# Side-chain requirements at a nanobody interface with RelE

The site studied on the addiction module toxin RelE posed a problem of mixed chemistry. Its helical face and adjoining strand carried nonpolar side chains among many lysines and arginines, so a binder had to cover oily surface with positive charge close by. All structures and effects described here came from a predictive model, and real binding may differ.

Target sequence: MKYKIKFKKSVIRDLRKITKPEVEKLLKQITQNLPSETKRCPKLKDRFKGLRKYRIGNYRIIFVLLENTVLITRISHRKDIYKKL

Starting nanobody (VHH) sequence: QVQLQESGGGLVQPGGSLRLSCAASGSTSNILAIGWYRQAPGKQRELVAAITSGILIMYADSVKGRFTISRDNAKNTVYLQMNSLKPEDTAVYYCTASLYRSDPEYWGQGTQVTVSS

The two are predicted to dock like this:
């Protein structure tokens, strides 16, 4: 586990739409589990070059994998993923 | 409902250091993120750093490696350690709090940081 987790400003706005208990669960699972899963996460289709998704329940964590960083760009409900990319 | 008190601003020479503090009071259990914005004269406000109630941390590219945001949960206080300060870091620095469920953001009064030889 050597990836540093960073997030874009848009993630703060995404998280404000989610209840506090769910945000706390999401952030815990992101920090504990995502660094070990990075390259195993499926890539999004071509027009979203470089983006990958990580599933936590009904939520999708959208991120790009940089040299030593997981940069989280969006957190959305699975029903909304295509509306906000 | 949330009050934010900044401190630690001042005048410093280039290459110097300052530590800003943001103490939160009131209904702090609903704070999602505490962050720092800055605004130089004639420029737009820019987000400098933010920290969530978890461990997710964000920095603007312009301050990476020089600024460190940290949190003391027991004191409900967030710190911004600013090292290797440059004249372009001169600005009013505002502490902000973002709450769950789309409430308006709360802003402190601002603290002046001036980096001048």
């Amino acid at each position: 586990m050597k990836y540093k987790i960073k997030f874009k400003k848009s993630v703060i706005r995404d998280l404000r739409k989610i209840t506090k208990p769910e945000v706390e669960k999401l952030l815990k699972q992101i920090t504990q589990n995502l660094p070990s899963e990075t390259k195993r996460c499926p890539k999004l289709k071509d027009r979203f070059k470089g983006l990958r998704k990580y599933r936590i329940g009904n939520y999708r964590i959208i991120f790009v994998l940089l040299e030593n960083t997981v940069l989280i760009t969006r957190i959305s409900h699975r029903k909304d993923i295509y509306k906000k990319l | 409902q949330v009050q934010l008190q900044e401190s630690g601003g001042g005048l410093v020479q280039p290459g110097g250091s300052l530590r800003l503090s943001c103490a939160a009071s009131g209904s702090t259990s609903n704070i999602l993120a505490i962050g720092w914005y800055r605004q130089a004269p004639g420029k737009q406000r820019e987000l400098v750093a933010a920290i969530t109630s978890g461990i997710l941390i964000m920095y603007a590219d312009s301050v990476k490696g020089r600024f460190t945001i940290s949190r003391d949960n027991a004191k409900n206080t967030v710190y911004l350690q600013m090292n290797s300060l440059k004249p372009e870091d001169t600005a009013v620095y505002y502490c902000t709090a973002s709450l769950y469920r789309s409430d308006p953001e709360y802003w402190g009064q601002g603290t002046q940081v001036t980096v001048s030889s």

Residues were numbered sequentially along each chain, not by an antibody scheme. Each mutant of the nanobody was compared with the best design up to that point, called the reference.

## CDR1 and CDR2 against the helix and strand

The first mutant combined Leu32Asn in CDR1 with Ile57Leu in CDR2. Leu32 had rested against target Leu15 and Arg16, while Ile57 had only grazed target Phe7. The pair was predicted to destabilize the complex, and no reliable binding mode emerged. A short polar amide may have covered Leu15 poorly, although the two edits could not be separated.

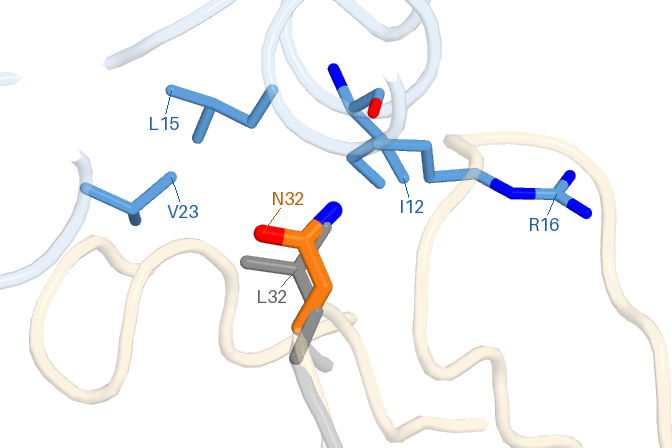
Leu32Asn overlaid on the earlier pose near target Ile12, Leu15 and Arg16, with the old side chain gray, the new one orange and target residues blue. Only one of the repeated predictions is pictured each time, with dashes for its possible hydrogen bonds; a bond that most other predictions lack is treated as absent in the text.

Met58Lys changed a CDR2 residue that lay against target Phe7 and Lys9. The calculation disfavored it and could not place the nanobody with confidence. Lysine is about as long and flexible as methionine, so the likely difficulty was its positive charge, brought close to Lys9.

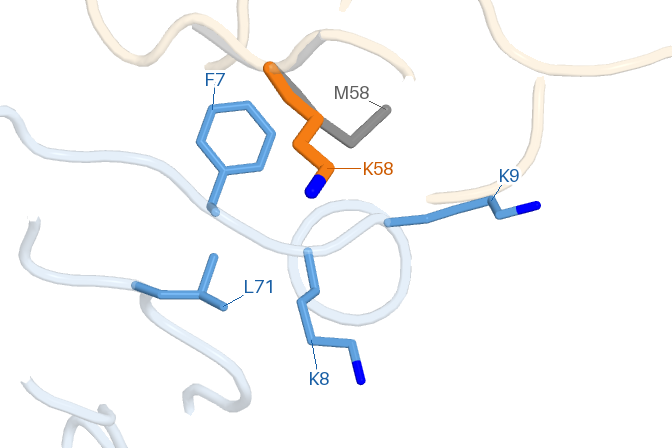
Met58Lys overlaid on the earlier pose near target Phe7, Lys8 and Lys9.

Met58Arg replaced the same methionine, with its contacts to Phe7 and Lys9, by a side chain ending in a flat guanidinium group. It too was predicted to destabilize the complex and gave no dependable pose. The two results suggested that a cation was unwelcome here, whatever its shape.

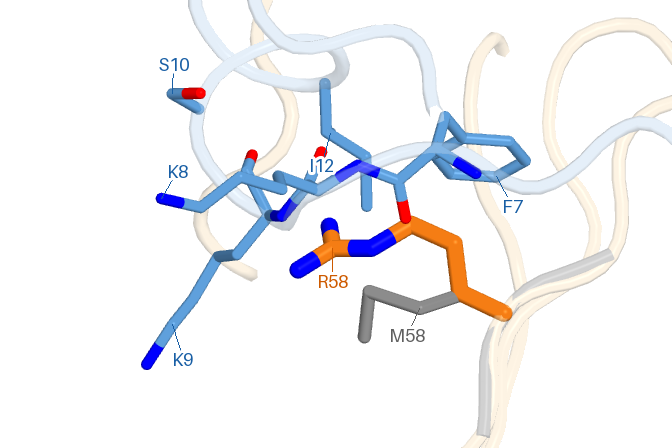
Met58Arg overlaid on the earlier pose near target Phe7, Lys9 and Ile12.

## CDR2 and CDR3 around target Ile12 and Arg16

Thr52Val, Ser98Asn and Pro104Tyr were made together. All three original residues had been marginal, with Thr52 brushing target Leu27, Ser98 brushing Ile12 and Arg16, and Pro104 brushing Arg16. The calculation strongly favored this mutant, which became the reference.

Val52 settled against Ile12, and Asn98 packed against Ile12 and Arg16 while hydrogen bonding to the latter. Tyr104 found no lasting partner. Nanobody Ala33 and Arg101 also gained packing, on target Ile12 and Lys17 respectively. Better coverage of Ile12 and the added hydrogen bond were plausible causes, but no single edit could be credited.

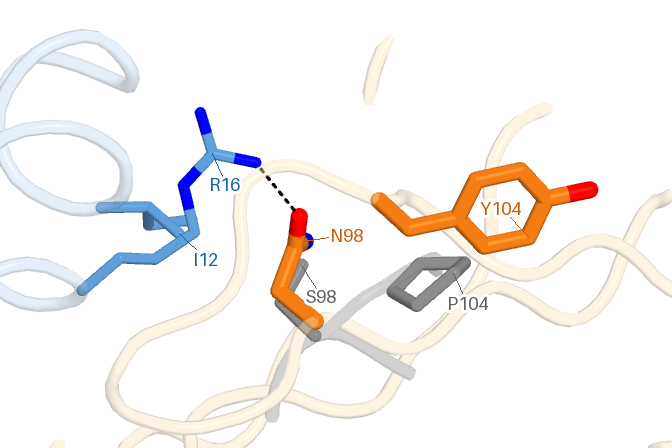
Ser98Asn and Pro104Tyr with target Ile12 and Arg16.

The next mutant carried Ala33Ser, Asn98Asp and Tyr104Val. Ala33 had touched target Ile12, Asn98 had engaged Ile12 and Arg16, and Tyr104 had been without a steady contact. Predicted stability was essentially unchanged, and the reference was retained. Asp98 and nanobody Glu105 both formed salt bridges with Arg16, while Ser33 loosened from Ile12 and Val104 stayed unengaged. Lost packing may have offset the ion pairs, or these may have been worth little in competition with water.

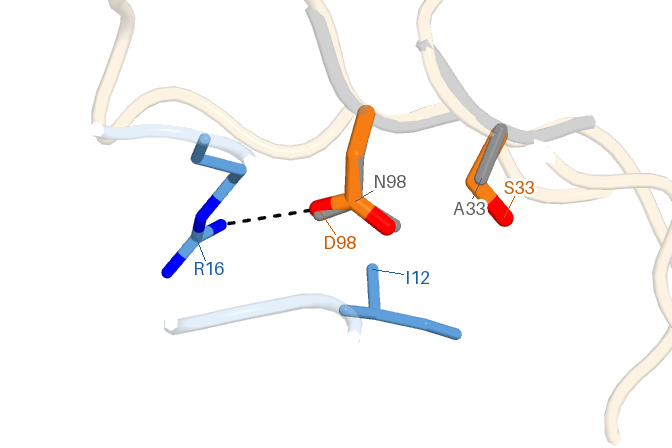
Asn98Asp and Ala33Ser with target Ile12 and Arg16.

## The CDR2 tip and the CDR3 edge

Ile55Val and Leu56Phe redistributed bulk at the tip of CDR2, where Ile55 had lain across target Glu24, Leu27 and Lys28, and Leu56 against Phe7. The calculation neither favored nor disfavored the pair, which was not kept. Phe56 spread over target Ile5, Phe7, Leu27 and Thr31, but Val55 lost steady contact. Elsewhere, nanobody Asp61 lost a salt bridge to target Lys6, and Asn98 and Arg101 lost their packing on Arg16 and Lys17. Gains and losses appeared to cancel.

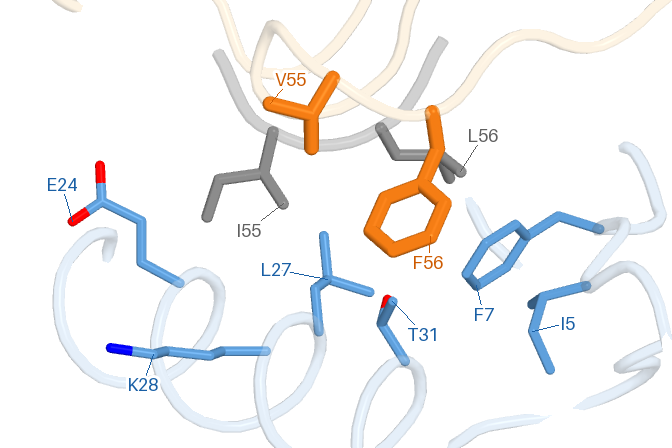
Leu56Phe and Ile55Val with target Phe7, Glu24, Leu27, Lys28 and Thr31.

In CDR3, Asp103Thr altered a residue that hydrogen bonded to target Arg16 through its main chain. The predicted effect was neutral, leaving the reference in place. Thr103 made the same bond, which probably explained why the side chain mattered little.

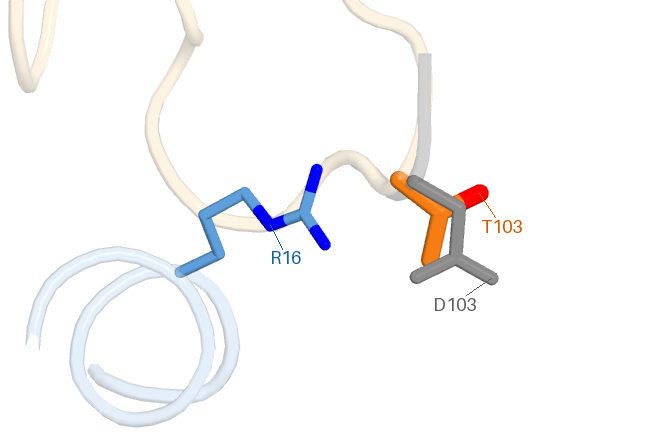
Asp103Thr with target Arg16.

Leu56Ser put a small hydroxyl side chain where leucine had met target Phe7. This edit was predicted to destabilize the complex. Ser56 still touched Phe7, and framework Tyr37 gained packing and a hydrogen bond with target Lys9, so the contacts alone did not explain the loss. Serine presumably buried less nonpolar surface.

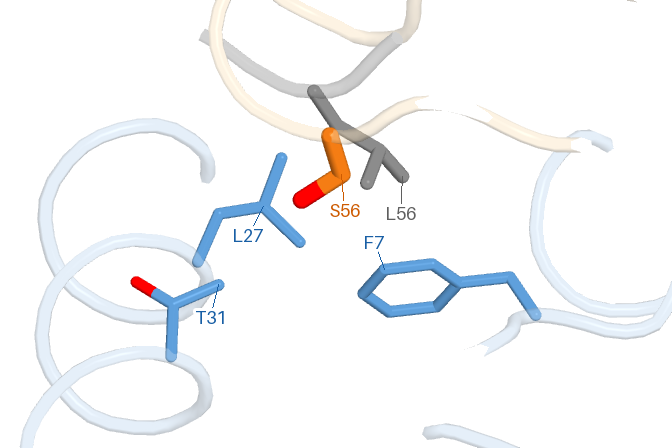
Leu56Ser with target Phe7, Leu27 and Thr31.

Arg101Val shortened a CDR3 residue that had shared a main-chain hydrogen bond with target Arg16, bonded to the Lys17 backbone and leaned on Lys17 and Ile18. The calculation was indifferent, and the edit was dropped. Val101 kept the bond to Arg16 and packed on Thr19 instead, while nanobody Ser102 added its own main-chain bond to Arg16. This loop seemed to rely largely on its backbone.

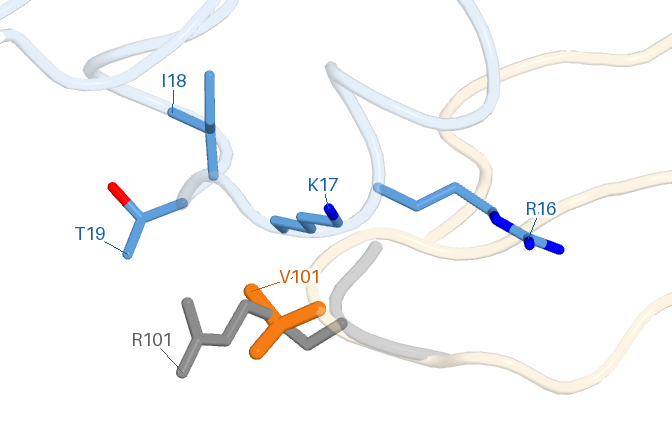
Arg101Val with target Arg16, Lys17, Ile18 and Thr19.

Leu56Val replaced the leucine on target Phe7 with a shorter, beta-branched side chain. It was predicted to stabilize the complex and was carried into the reference. Val56 touched both Phe7 and Leu27. Unlike serine, valine remained nonpolar, and its compact shape may have fitted between these partners better than leucine did.

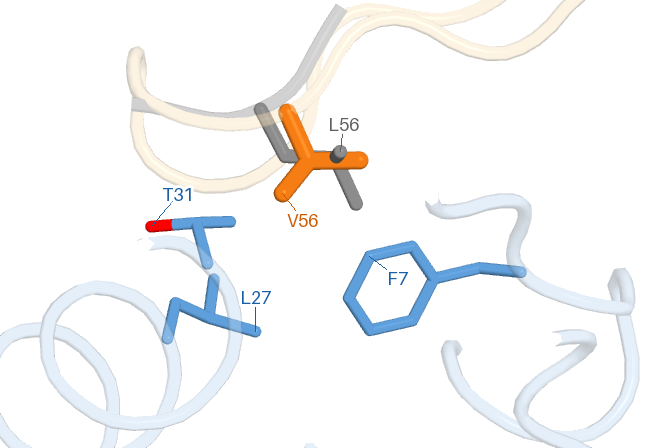
Leu56Val with target Phe7, Leu27 and Thr31.

## The nonpolar face around target Leu15 and Leu27

Val56Tyr, Met58Tyr and Tyr100Trp enlarged three side chains at once. Val56 had contacted target Phe7 and Leu27, Met58 had contacted Phe7, Lys9 and Ile12, and Tyr100 had lain on Lys20 and Val23. The mutant was strongly disfavored by the calculation and yielded no trustworthy pose. Crowding was a reasonable guess, though its source was unclear, and a ring at position 56 had been tolerated earlier alongside Ile55Val.

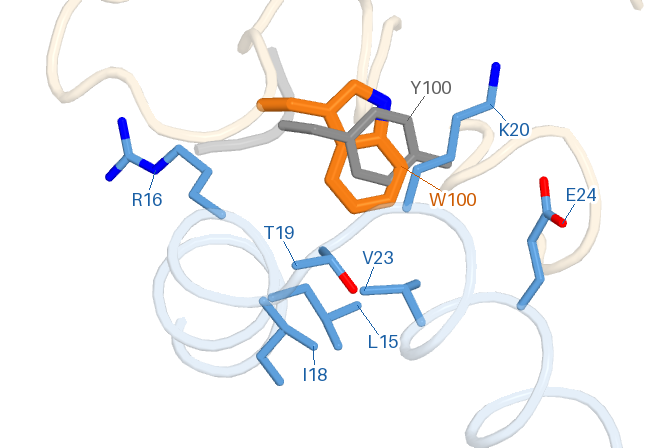
Tyr100Trp with target Leu15, Thr19, Lys20 and Val23.

Leu32Arg was paired with Val52Leu. Leu32 had covered target Leu15 and Arg16, and Val52 had covered Ile12. Together the edits were predicted to stabilize the complex, and both entered the reference.

Arg32 preserved the packing of leucine and added a hydrogen bond to the Ile12 backbone, while Leu52 reached Leu15 and Leu27. Nanobody Asp103 gained a salt bridge to Arg16, although Ala33 and Asn98 lost their packing on Ile12. Arginine has a hydrocarbon stem that asparagine lacks, which may have let it offer a polar tip while still covering Leu15. The share due to each edit remained unknown.

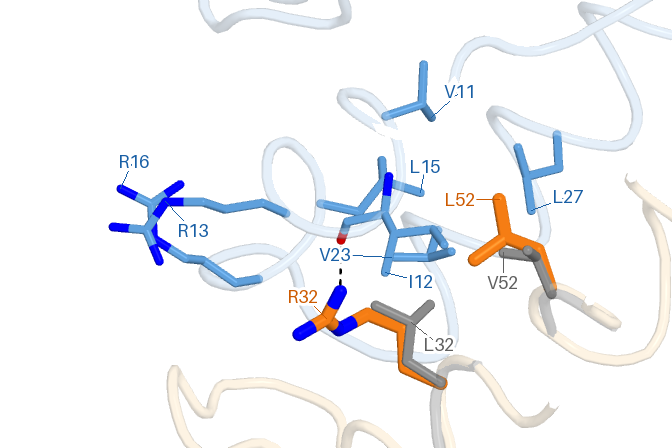
Leu32Arg and Val52Leu with target Ile12, Leu15, Arg16 and Leu27.

Leu52Lys exchanged the residue lying on target Leu15 and Leu27 for a longer, charged one. A large destabilization was predicted, and no convincing pose remained. Placing an ammonium group among leucines would probably have stripped it of water without supplying a partner.

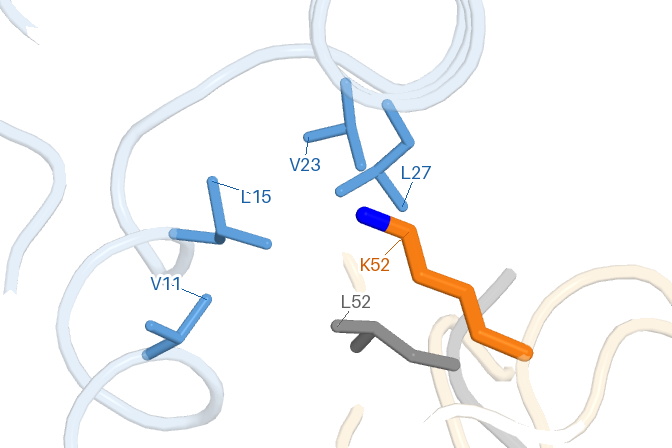
Leu52Lys overlaid on the earlier pose near target Val11, Leu15, Val23 and Leu27.

## CDR3 along the target loop

Arg101Gln removed the charge from a residue that hydrogen bonded to the backbone of target Arg16 and Lys17 and lay along Lys17, Ile18 and Thr19. Predicted stability stayed about level, so arginine was retained. Gln101 lost the Lys17 contacts but kept the rest, including the main-chain bond to Arg16 that valine had also preserved.

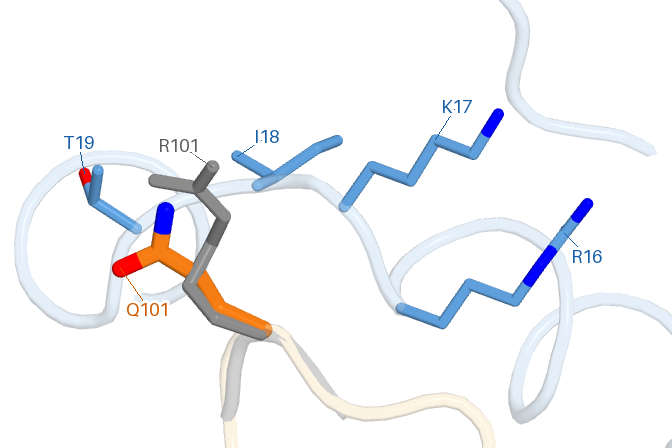
Arg101Gln with target Arg16, Lys17, Ile18 and Thr19.

Asp103Lys reversed the charge of a residue now salt bridged to target Arg16. The calculation showed no clear preference, and the reference stood. Lys103 only skimmed Arg16 and may have turned its charge toward solvent. The salt bridge thus appeared dispensable.

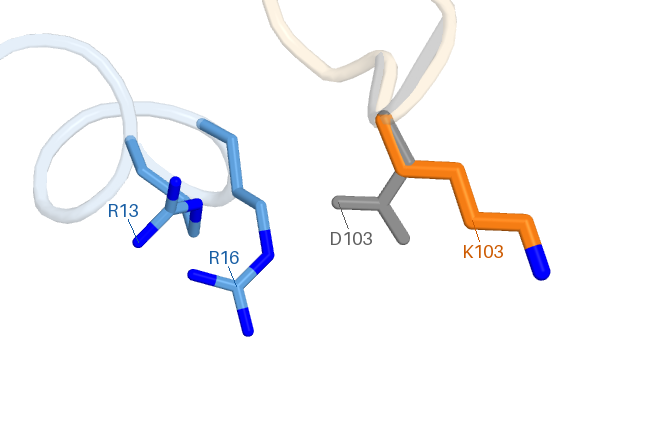
Asp103Lys with target Arg13 and Arg16.

## CDR2 and the flanking loops along the helical face

Ser53Trp introduced an indole ring where serine had lightly touched target Val23 and Leu27. The edit was predicted to destabilize the complex severely, and the nanobody could not be positioned reliably. The space beside these helix residues was probably too narrow for the ring.

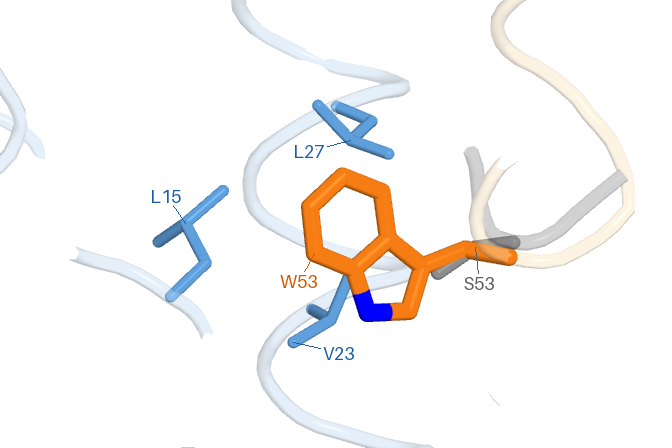
Ser53Trp overlaid on the earlier pose near target Leu15, Val23 and Leu27.

Arg32Leu and Leu52Thr restored two starting residues and were combined with Ser102Thr. Arg32 had engaged target Ile12, Leu15 and Arg16, Leu52 had covered Leu15 and Leu27, and Ser102 had shared a main-chain bond with Arg16. The calculation strongly disfavored the combination.

Leu32 kept its packing but lacked the bond to Ile12, Thr52 reached only Leu27, and Thr102 lost its bond to Arg16. CDR2 seemed to shift, as Ile55 left target Glu24 and Lys28 and Val56 left Phe7. New contacts from nanobody Ile57 to Phe7 and from Tyr37 to Lys9 apparently did not compensate. Any of the three edits could have contributed.

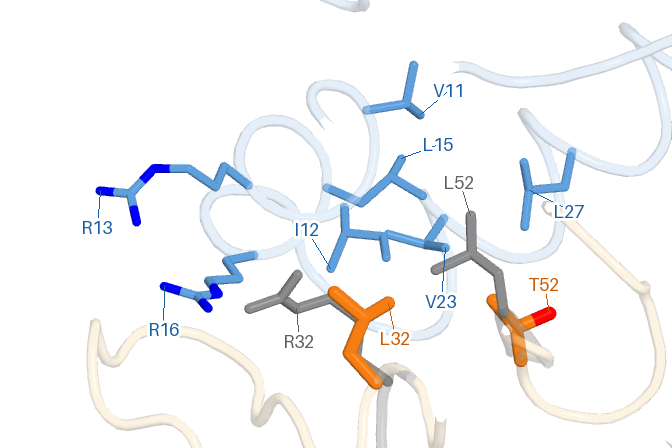
Arg32Leu and Leu52Thr with target Ile12, Leu15, Arg16 and Leu27.

Another mutant joined Ser53Thr, Ile55Phe and Arg101Tyr. Ser53 had grazed target Val23 and Leu27, Ile55 had spanned Glu24, Leu27 and Lys28, and Arg101 had run from Arg16 to Thr19. This set was predicted to destabilize the complex markedly.

Thr53 packed more fully on Val23 and Leu27, while Phe55 lost Glu24. Tyr101 kept the main-chain bond to Arg16 but lost Thr19 and the bond to Lys17. These modest changes did not account for so large an effect. Added bulk in CDR2 was one possible cause, since position 101 had accepted other replacements.

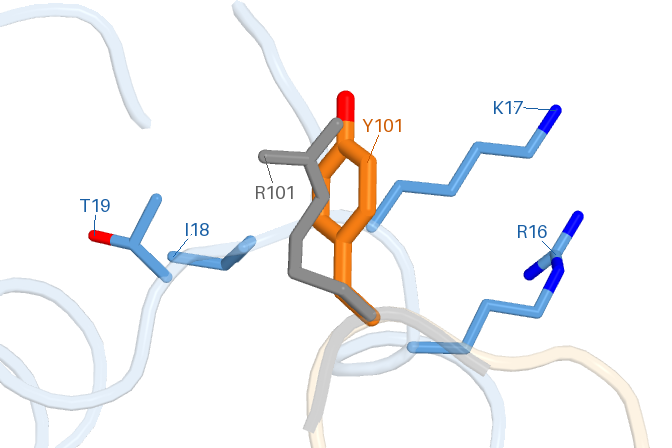
Arg101Tyr with target Arg16, Lys17, Ile18 and Thr19.

## What the predictions favored at this site

The best design was the reference established by Leu32Arg and Val52Leu. It differed from the start by Leu32Arg, Thr52Leu, Leu56Val, Ser98Asn and Pro104Tyr, was strongly favored over it by the calculation, and had a confidently modelled interface.

Final sequence: QVQLQESGGGLVQPGGSLRLSCAASGSTSNIRAIGWYRQAPGKQRELVAAILSGIVIMYADSVKGRFTISRDNAKNTVYLQMNSLKPEDTAVYYCTANLYRSDYEYWGQGTQVTVSS

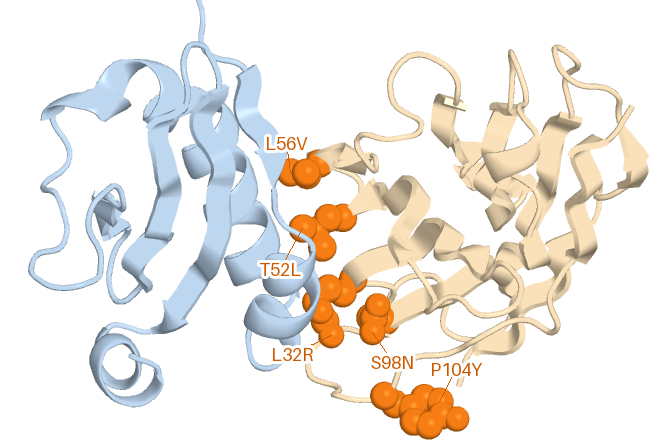
The whole final complex, with RelE pale blue, the nanobody pale orange and side chains that differ from the start as orange spheres.

The predictions favored aliphatic CDR2 side chains on the target's nonpolar face: Leu52 on Leu15 and Leu27, compact Val56 between Phe7 and Leu27, and uncharged Met58 on Phe7 and Ile12. Nanobody Ile55 and Tyr100 extended this coverage along the helix. At position 32, the best design used a long side chain that both covered target Leu15 and bonded to the Ile12 backbone.

Around target Arg16, main-chain hydrogen bonding from CDR3 appeared to matter more than charge. Nanobody positions 101 and 103 tolerated varied side chains, and extra salt bridges brought no evident predicted gain. The calculation argued against positive charge at nanobody positions 52 and 58, serine at 56, tryptophan at 53, and enlarging several interface residues at once.